# Shaping an antibody interface against a Rap1a immunity protein domain

The target was the Rap1a immunity protein domain-containing protein from Rhizobium mongolense.

Target sequence: MQISLLIATMFVATVSSKLPEGFSMGGTLYVDCLSSREFVRGYVTGWLEKWGRDEYLARRNLETPPFRAERMVDGAYFGQSVGMNFCLPANVSAKEIADDLCRFLKANPAAHDAAGDDLMMVWMKGRFECNGR

Starting antibody Fv, numbered sequentially along each chain: VH: DVQLQESGPSLVKPSQTLSLTCSVTGDSITSRSWSWIRKFPGNRLEYMGYVSFTGTTDYNPSLKSRISITRDTSKNQYYLDLNSVTTEDTATYYCANSDYDYWGQGTLVTVSA VL: DIVLTQSPATLSVTPGNSVSLSCRASQSVGKELHWYQQKSHESPRLLIKYASTLESGIPSRFSGSGSGTDFTLSINSVETEDFGMYFCQQESIDLSTFGGGTKLEIK

Co-folded model of the target and the binder:
């Protein structure tokens, strides 16, 4: 089973679904960038902590015996779907990342209609995809 | 344990380029944004600009035709170049991290003939 | 282009008394407002971040309040080491700016 990377690079521009109370859209995050920036820092921190755990588990699954071809393919697809291919600079703070996200939201009104979790994946891919080495 | 230190000339002639270096120890310059601030005679502080953790820059619009902020990640240093200086650029120049909890000692630069 | 107006420009106080320093922004900066002390021949020293959060190592006699456009730095029972210049700074989504400063001096 192969996951298309085209979905990860597209903003959902058509239908804004109502999220449960307390969950964020790109537009509500942008309002928070202007009036409650500390919330955006907390939002980014929470997302990055979850991402770090998922990335660790994905990597561990690929590196743990038994090494079978089917398991390795499934583990690679999971890792890619949770952003195992993202590279953050060492010791970069959530503040720096949140400030960069706010600049992105200011520059990209189309992103305001995306659910916050989808927005984070698309934005992370555009900023922090690992270069080949 | 983060330390910043400015270095460069203390005297620059009008129309020349003012070039300063900020040396950073105790942190990597790729983990923060780094700023240049100057203080004029009369205690007025002016934010000059920064270089972000990704290497992008943002400058005070009043300076944007004359200013350049760059970095060298291998030396853990970032730099200020201010072109075409006049006596009005006489100030104490500071480097600082993005949280502004660490500042350099400041370096007085006098612009005079 | 956010202008920060600090008042008063100079404030004379006898040690032991309390003071309040004002910073007013030309447009809302949320809570992205910081306060600094600068003594003669020293670098600025961060006192208060995000309008009201006391920086580590700063005495508890310092406090900050406000949001949006109106901000206050308070010093309860001024001590002799508190004299010097005080600046506010905003770090909203646009370019950062500083206020003109308030000089706190001994009466």

All structures and binding outcomes described here were computed predictions, and none was measured.

## The VL loops and the target helices

The first candidate changed VL glycine 30 to threonine in CDR-L1, where the glycine only grazed target Leu34 and Ser35. Versus the starting design, which served as the template, it was predicted to bind worse. The threonine could not be placed reliably, so no contacts explained the loss, and the glycine stayed.

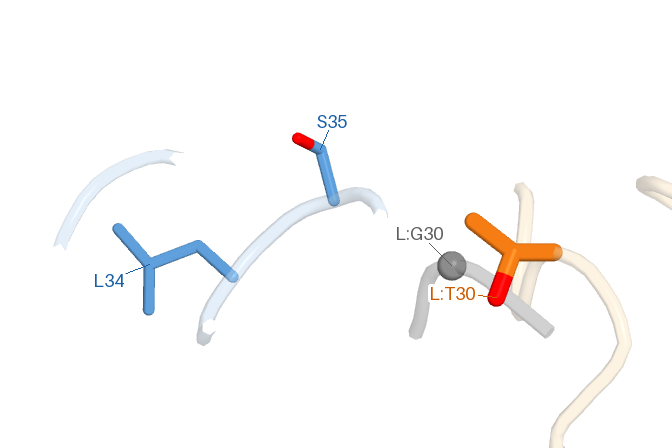
VL glycine 30 to threonine beside target Leu34 and Ser35, with the old residue in gray, the new side chain in orange and the target's residues in blue. Only one of the repeated predictions is pictured each time, with dashes for its possible hydrogen bonds; a bond that most other predictions lack is treated as absent in the text.

The next change was VL glutamate 91 to aspartate in CDR-L3. The glutamate had no consistent contact with the target. With aspartate in place, predicted binding stayed level, and the change was not kept. The shorter acid just brushed target Arg37, and probably had little effect because there was no firm interaction to lose.

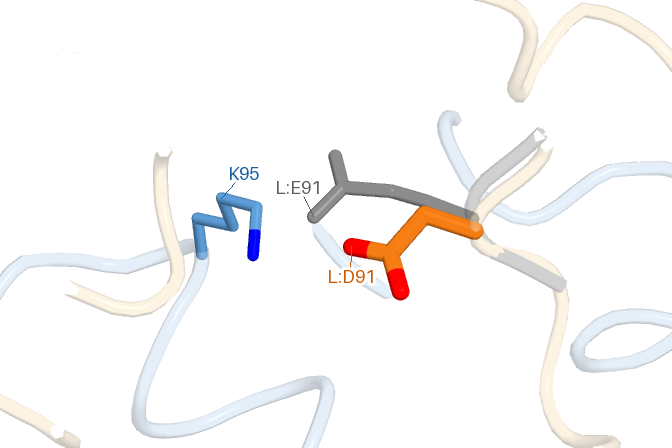
VL glutamate 91 to aspartate, shown with target Lys95.

In CDR-L2, a candidate changed VL tyrosine 50 to phenylalanine, removing the hydroxyl from a ring that rested against target Arg41. This rendered the modelled antibody far stickier toward the target, and the candidate became the template.

The ring now lay against both Arg41 and Lys95 of the target, whose long hydrocarbon stems may have suited a less polar neighbor. Contacts also shifted elsewhere. VH Asp27 replaced VH Ser31 in packing against target Asn91, VH Asp99 gained a hydrogen bond to target Ser93, and the backbone of VL Glu91 gained one to target Arg37. Part of the benefit therefore probably came from the whole antibody settling differently.

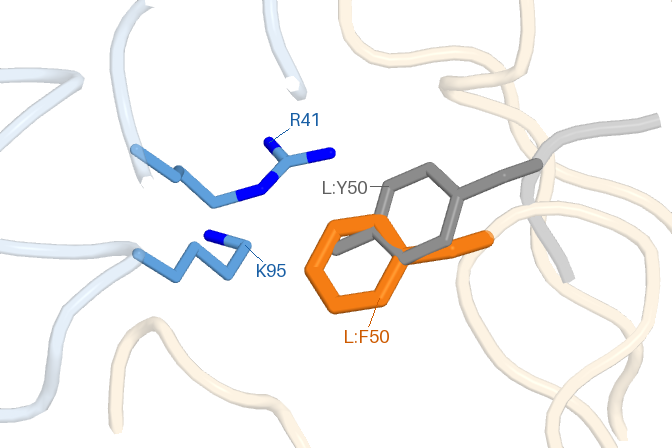
VL tyrosine 50 to phenylalanine, shown with target Arg41 and Lys95.

The change of VL glutamate 91 to aspartate was then made on the new template. Besides its backbone bond to target Arg37, the glutamate now formed a salt bridge with target Lys95 and sat near the like charge of target Asp99. Here the change lowered predicted binding sharply, and the glutamate was retained.

Aspartate held no lasting contact, probably because it was one carbon too short. VH Asp99 paired with the lysine instead, while VH Asp27 and VH Ser31 lost their hydrogen bonds to target Asn91 and Val92. A change that had been harmless in one template was costly in another, where the residue had a partner.

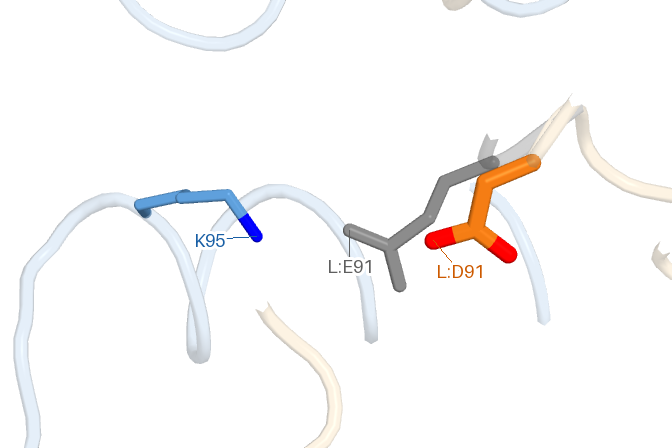
VL glutamate 91 to aspartate, drawn beside target Lys95.

## CDR-H2 and CDR-H3 along the helix bearing target Glu96

The following candidate changed VH serine 52 to asparagine in CDR-H2, where the serine made only glancing contact with target Asp100. Versus the template, it was predicted to bind far worse and was dropped.

Asparagine formed a hydrogen bond to target Asp100, and other contacts appeared, including a hydrogen bond from VH Ser98 to target Glu96. However, VH Asp27 and VH Ser31 again let go of target Asn91 and Val92. The new bonds apparently did not make up for a looser hold on that target loop.

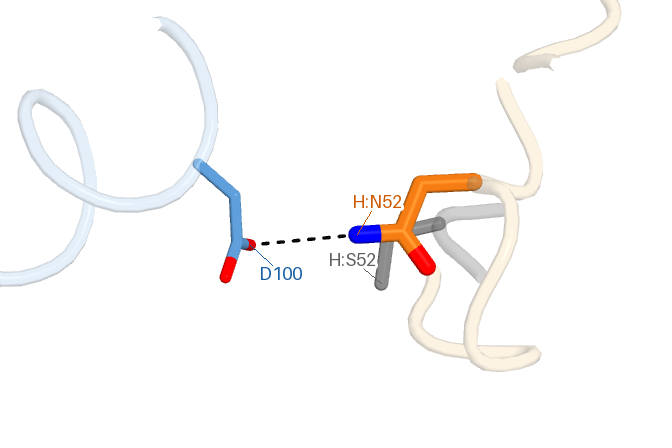
VH serine 52 to asparagine, shown with target Asp100.

In CDR-H3, the change of VH aspartate 99 to leucine replaced an acid that hydrogen-bonded to target Ser93 and pressed against the similarly charged target Glu96. With leucine in place, computed binding remained about level, so the template stood.

Leucine nestled against target Ser93 and Lys95, while VH Ser33 lost a hydrogen bond to target Glu96. New packing and relief from repulsion may have roughly balanced the lost hydrogen bonds.

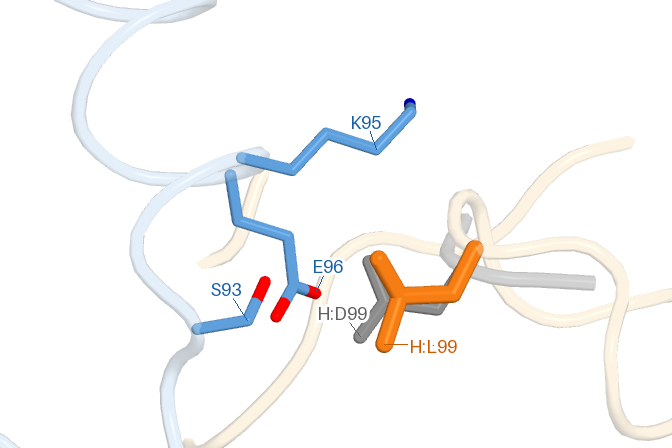
VH aspartate 99 to leucine, shown with target Ser93, Lys95 and Glu96.

Back in CDR-H2, a candidate changed VH tyrosine 50 to histidine. The tyrosine both leaned on target Arg103 and hydrogen-bonded to it. Histidine left the antibody less sticky in the prediction and was not kept. Its smaller ring scarcely reached the arginine, which suggested that both interactions depended on the length of tyrosine.

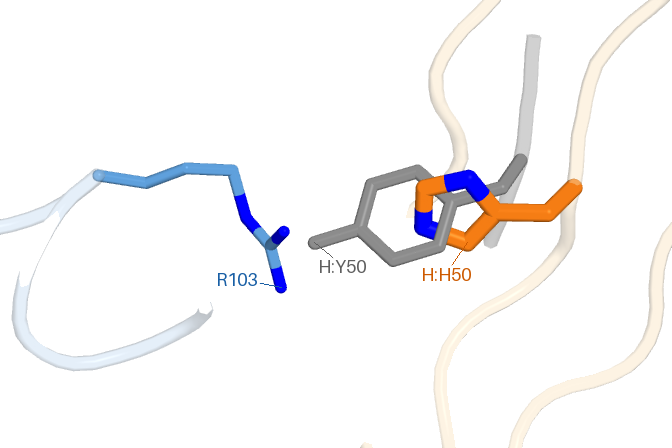
VH tyrosine 50 to histidine, shown with target Arg103.

Next in that loop came VH phenylalanine 53 to leucine. The ring covered a patch formed by target Val92, Glu96, Ile97, Asp100 and Phe128. Here the change greatly lowered expected binding, and the template was unchanged.

Leucine reached only target Val92 and Glu96, leaving target Phe128 to VH Thr54. Although CDR-H3 gained polar contacts, the CDR-H1 bonds to target Asn91 and Val92 were lost once more. Leucine probably gave up contact area without offering a new interaction of its own.

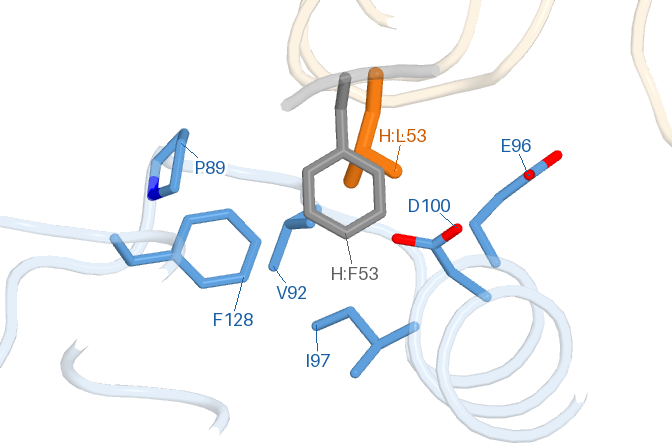
VH phenylalanine 53 to leucine, shown with target Pro89, Val92, Glu96, Ile97, Asp100 and Phe128.

Another candidate changed VH serine 98 to tyrosine in CDR-H3. The serine's only contact was a hydrogen bond from its backbone to target Lys95. Versus the template, this candidate was predicted to bind better, and it became the new template, carrying VL Phe50 with it.

Tyrosine preserved the backbone bond, lay along target Lys95, Glu96 and Asp99, and hydrogen-bonded to target Asp99 and Arg103. A large ring with a polar tip seemed well suited to this charged helix, covering its surface while still offering it a bonding partner. That apparently outweighed some packing lost by VH Asp27 and VH Phe53.

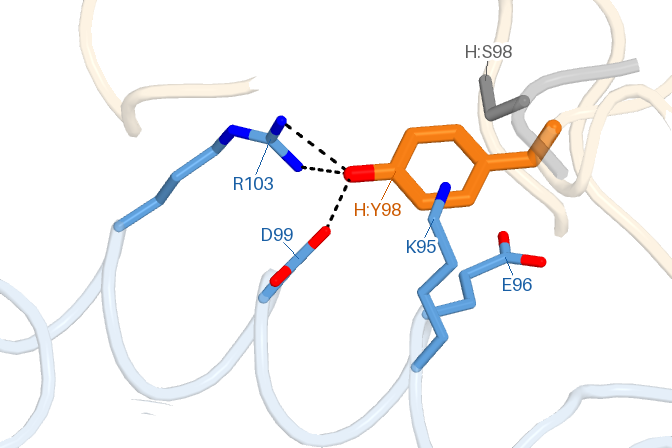
VH serine 98 to tyrosine, shown with target Lys95, Glu96, Asp99 and Arg103.

## The flanks around target Arg37 and Pro89

In CDR-L3, a candidate changed VL serine 92 to glutamine, lengthening a residue that lightly touched target Arg37. With glutamine in place, modelled binding held about level, and the serine stayed. Glutamine hydrogen-bonded to target Arg37 and to the backbone of target Leu34. Those bonds may have only repaid the cost of fixing a flexible side chain and stripping away its water.

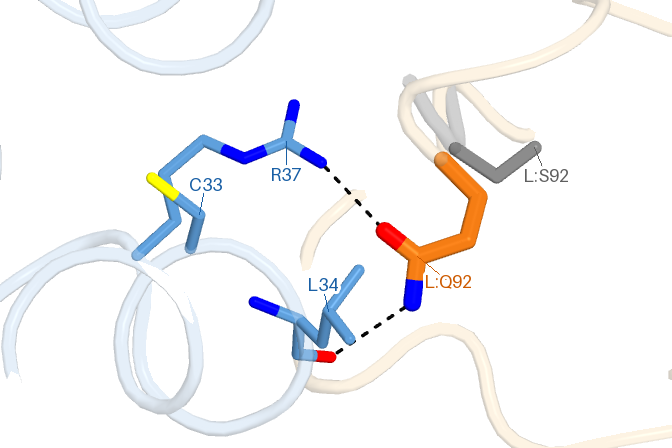
VL serine 92 to glutamine, shown with target Cys33, Leu34 and Arg37.

The next change was VH serine 31 to isoleucine in CDR-H1, where the serine shared a backbone-to-backbone hydrogen bond with target Val92. This made the modelled antibody less sticky toward the target, and the candidate was set aside.

Isoleucine packed against target Pro89 and Asn91, but the backbone bond disappeared. Its branched side chain probably kept the two main chains from approaching closely enough.

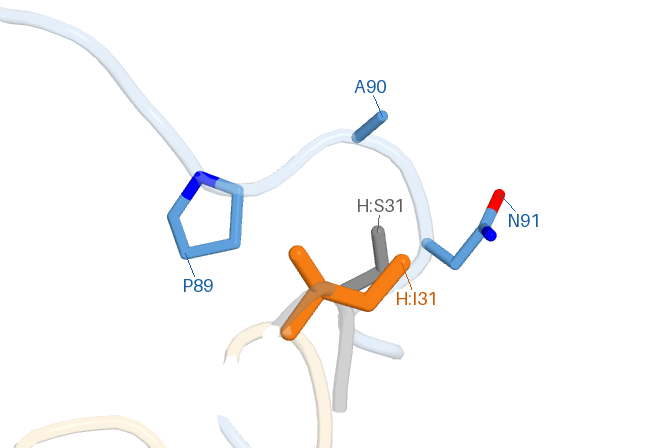
VH serine 31 to isoleucine, shown with target Pro89, Ala90 and Asn91.

A further candidate changed VH phenylalanine 53 to aspartate. In this template, the CDR-H2 ring touched target Pro89, Val92, Glu96 and Phe128. Here the change raised predicted binding, and it joined VL Phe50 and VH Tyr98 in the template.

Aspartate stayed against target Pro89 and formed a salt bridge with target Arg127, despite sitting near the negative charge of target Glu96. Elsewhere, VL Ile93 gained contact with target Cys33, and VH Tyr98 lost its backbone bond to target Lys95. The salt bridge plausibly supplied what leucine could not. The two replacements were made on different templates, however, and the ring had by now lost contact with target Ile97 and Asp100, so it may also have been easier to spare.

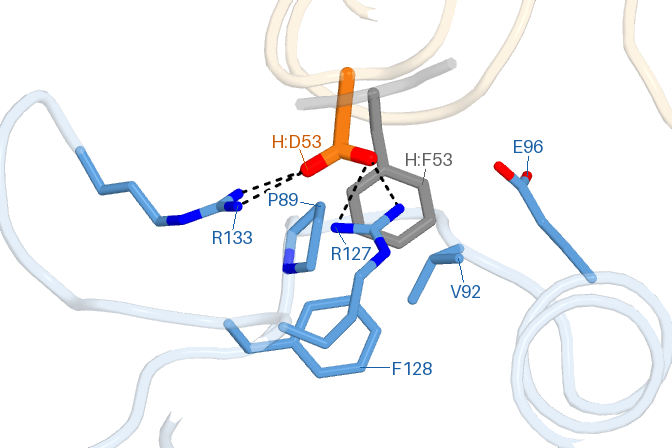
VH phenylalanine 53 to aspartate, shown with target Pro89, Val92, Glu96, Arg127, Phe128 and Arg133.

Then came VH serine 31 to tyrosine. By this point the serine rested against target Asn91 and paired its backbone with those of target Asn91 and Val92. Versus the template, the candidate was expected to bind worse, so the serine remained.

Tyrosine reached target Pro89 and Arg133, but both backbone bonds vanished, as did the hydrogen bond from VH Asp27 to target Asn91. As with isoleucine, added bulk seemed to trade close backbone pairing for less useful packing.

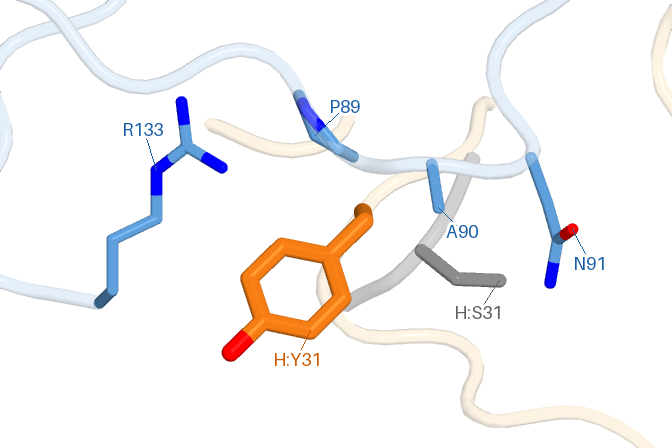
VH serine 31 to tyrosine, shown with target Pro89, Ala90, Asn91 and Arg133.

In CDR-L1, a candidate changed VL glutamate 32 to aspartate. The glutamate lay against target Arg37 and formed salt bridges with it and with target Arg41, close to the acidic target residues Glu38 and Asp99. Here the change lowered computed binding and was not adopted.

Aspartate kept both salt bridges. Nearby, VL Lys31 met target Glu38, and VL Ile93 exchanged contact with target Cys33 for target Lys106. The contacts did not clearly explain the loss, although the shorter acid may have made its bridges with poorer geometry.

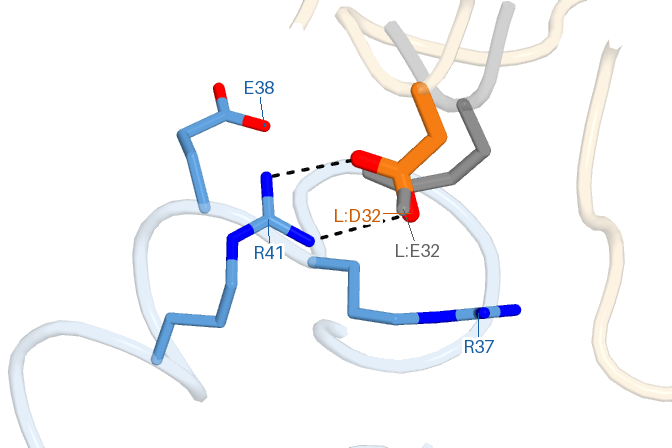
VL glutamate 32 to aspartate, shown with target Arg37, Glu38 and Arg41.

## The interface as a whole

The best design carried three changes: VL tyrosine 50 to phenylalanine, VH serine 98 to tyrosine and VH phenylalanine 53 to aspartate. It was predicted to bind far better than the starting antibody, and its interface was modelled with confidence.

Final sequence: VH: DVQLQESGPSLVKPSQTLSLTCSVTGDSITSRSWSWIRKFPGNRLEYMGYVSDTGTTDYNPSLKSRISITRDTSKNQYYLDLNSVTTEDTATYYCANYDYDYWGQGTLVTVSA VL: DIVLTQSPATLSVTPGNSVSLSCRASQSVGKELHWYQQKSHESPRLLIKFASTLESGIPSRFSGSGSGTDFTLSINSVETEDFGMYFCQQESIDLSTFGGGTKLEIK

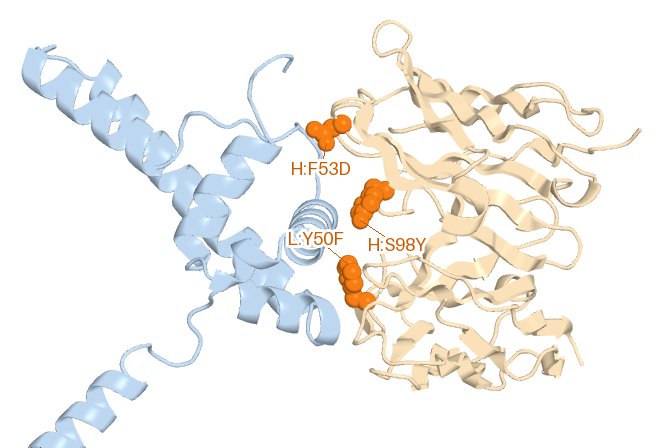
The whole final complex, with the target in pale blue, the antibody in pale orange and the side chains that differ from the start as orange spheres.

The predictions favored aromatic rings against the target's long charged side chains. Phenylalanine suited VL position 50, against target Arg41 and Lys95, while tyrosines at VH positions 50 and 98 combined packing with hydrogen bonds to target Arg103.

They also favored acids of suitable length facing the target's basic residues: glutamate at VL position 32 for Arg37 and Arg41, glutamate at VL position 91 for Lys95, and aspartate at VH position 53 for Arg127. At VH position 31 they preferred the small serine, which joined VH Asp27 in holding the target loop at Asn91 and Val92. VH Ser33, VL Ile93 and VL Asp94 also made contacts, but were never varied.

The changes to avoid, by these predictions, were bulk at VH position 31, threonine at VL position 30, shorter acids at VL positions 32 and 91, and histidine, asparagine and leucine at VH positions 50, 52 and 53, respectively. Extra hydrogen bonds alone did not ensure a gain, and every large drop in predicted binding coincided with CDR-H1 losing its bonds to the target loop.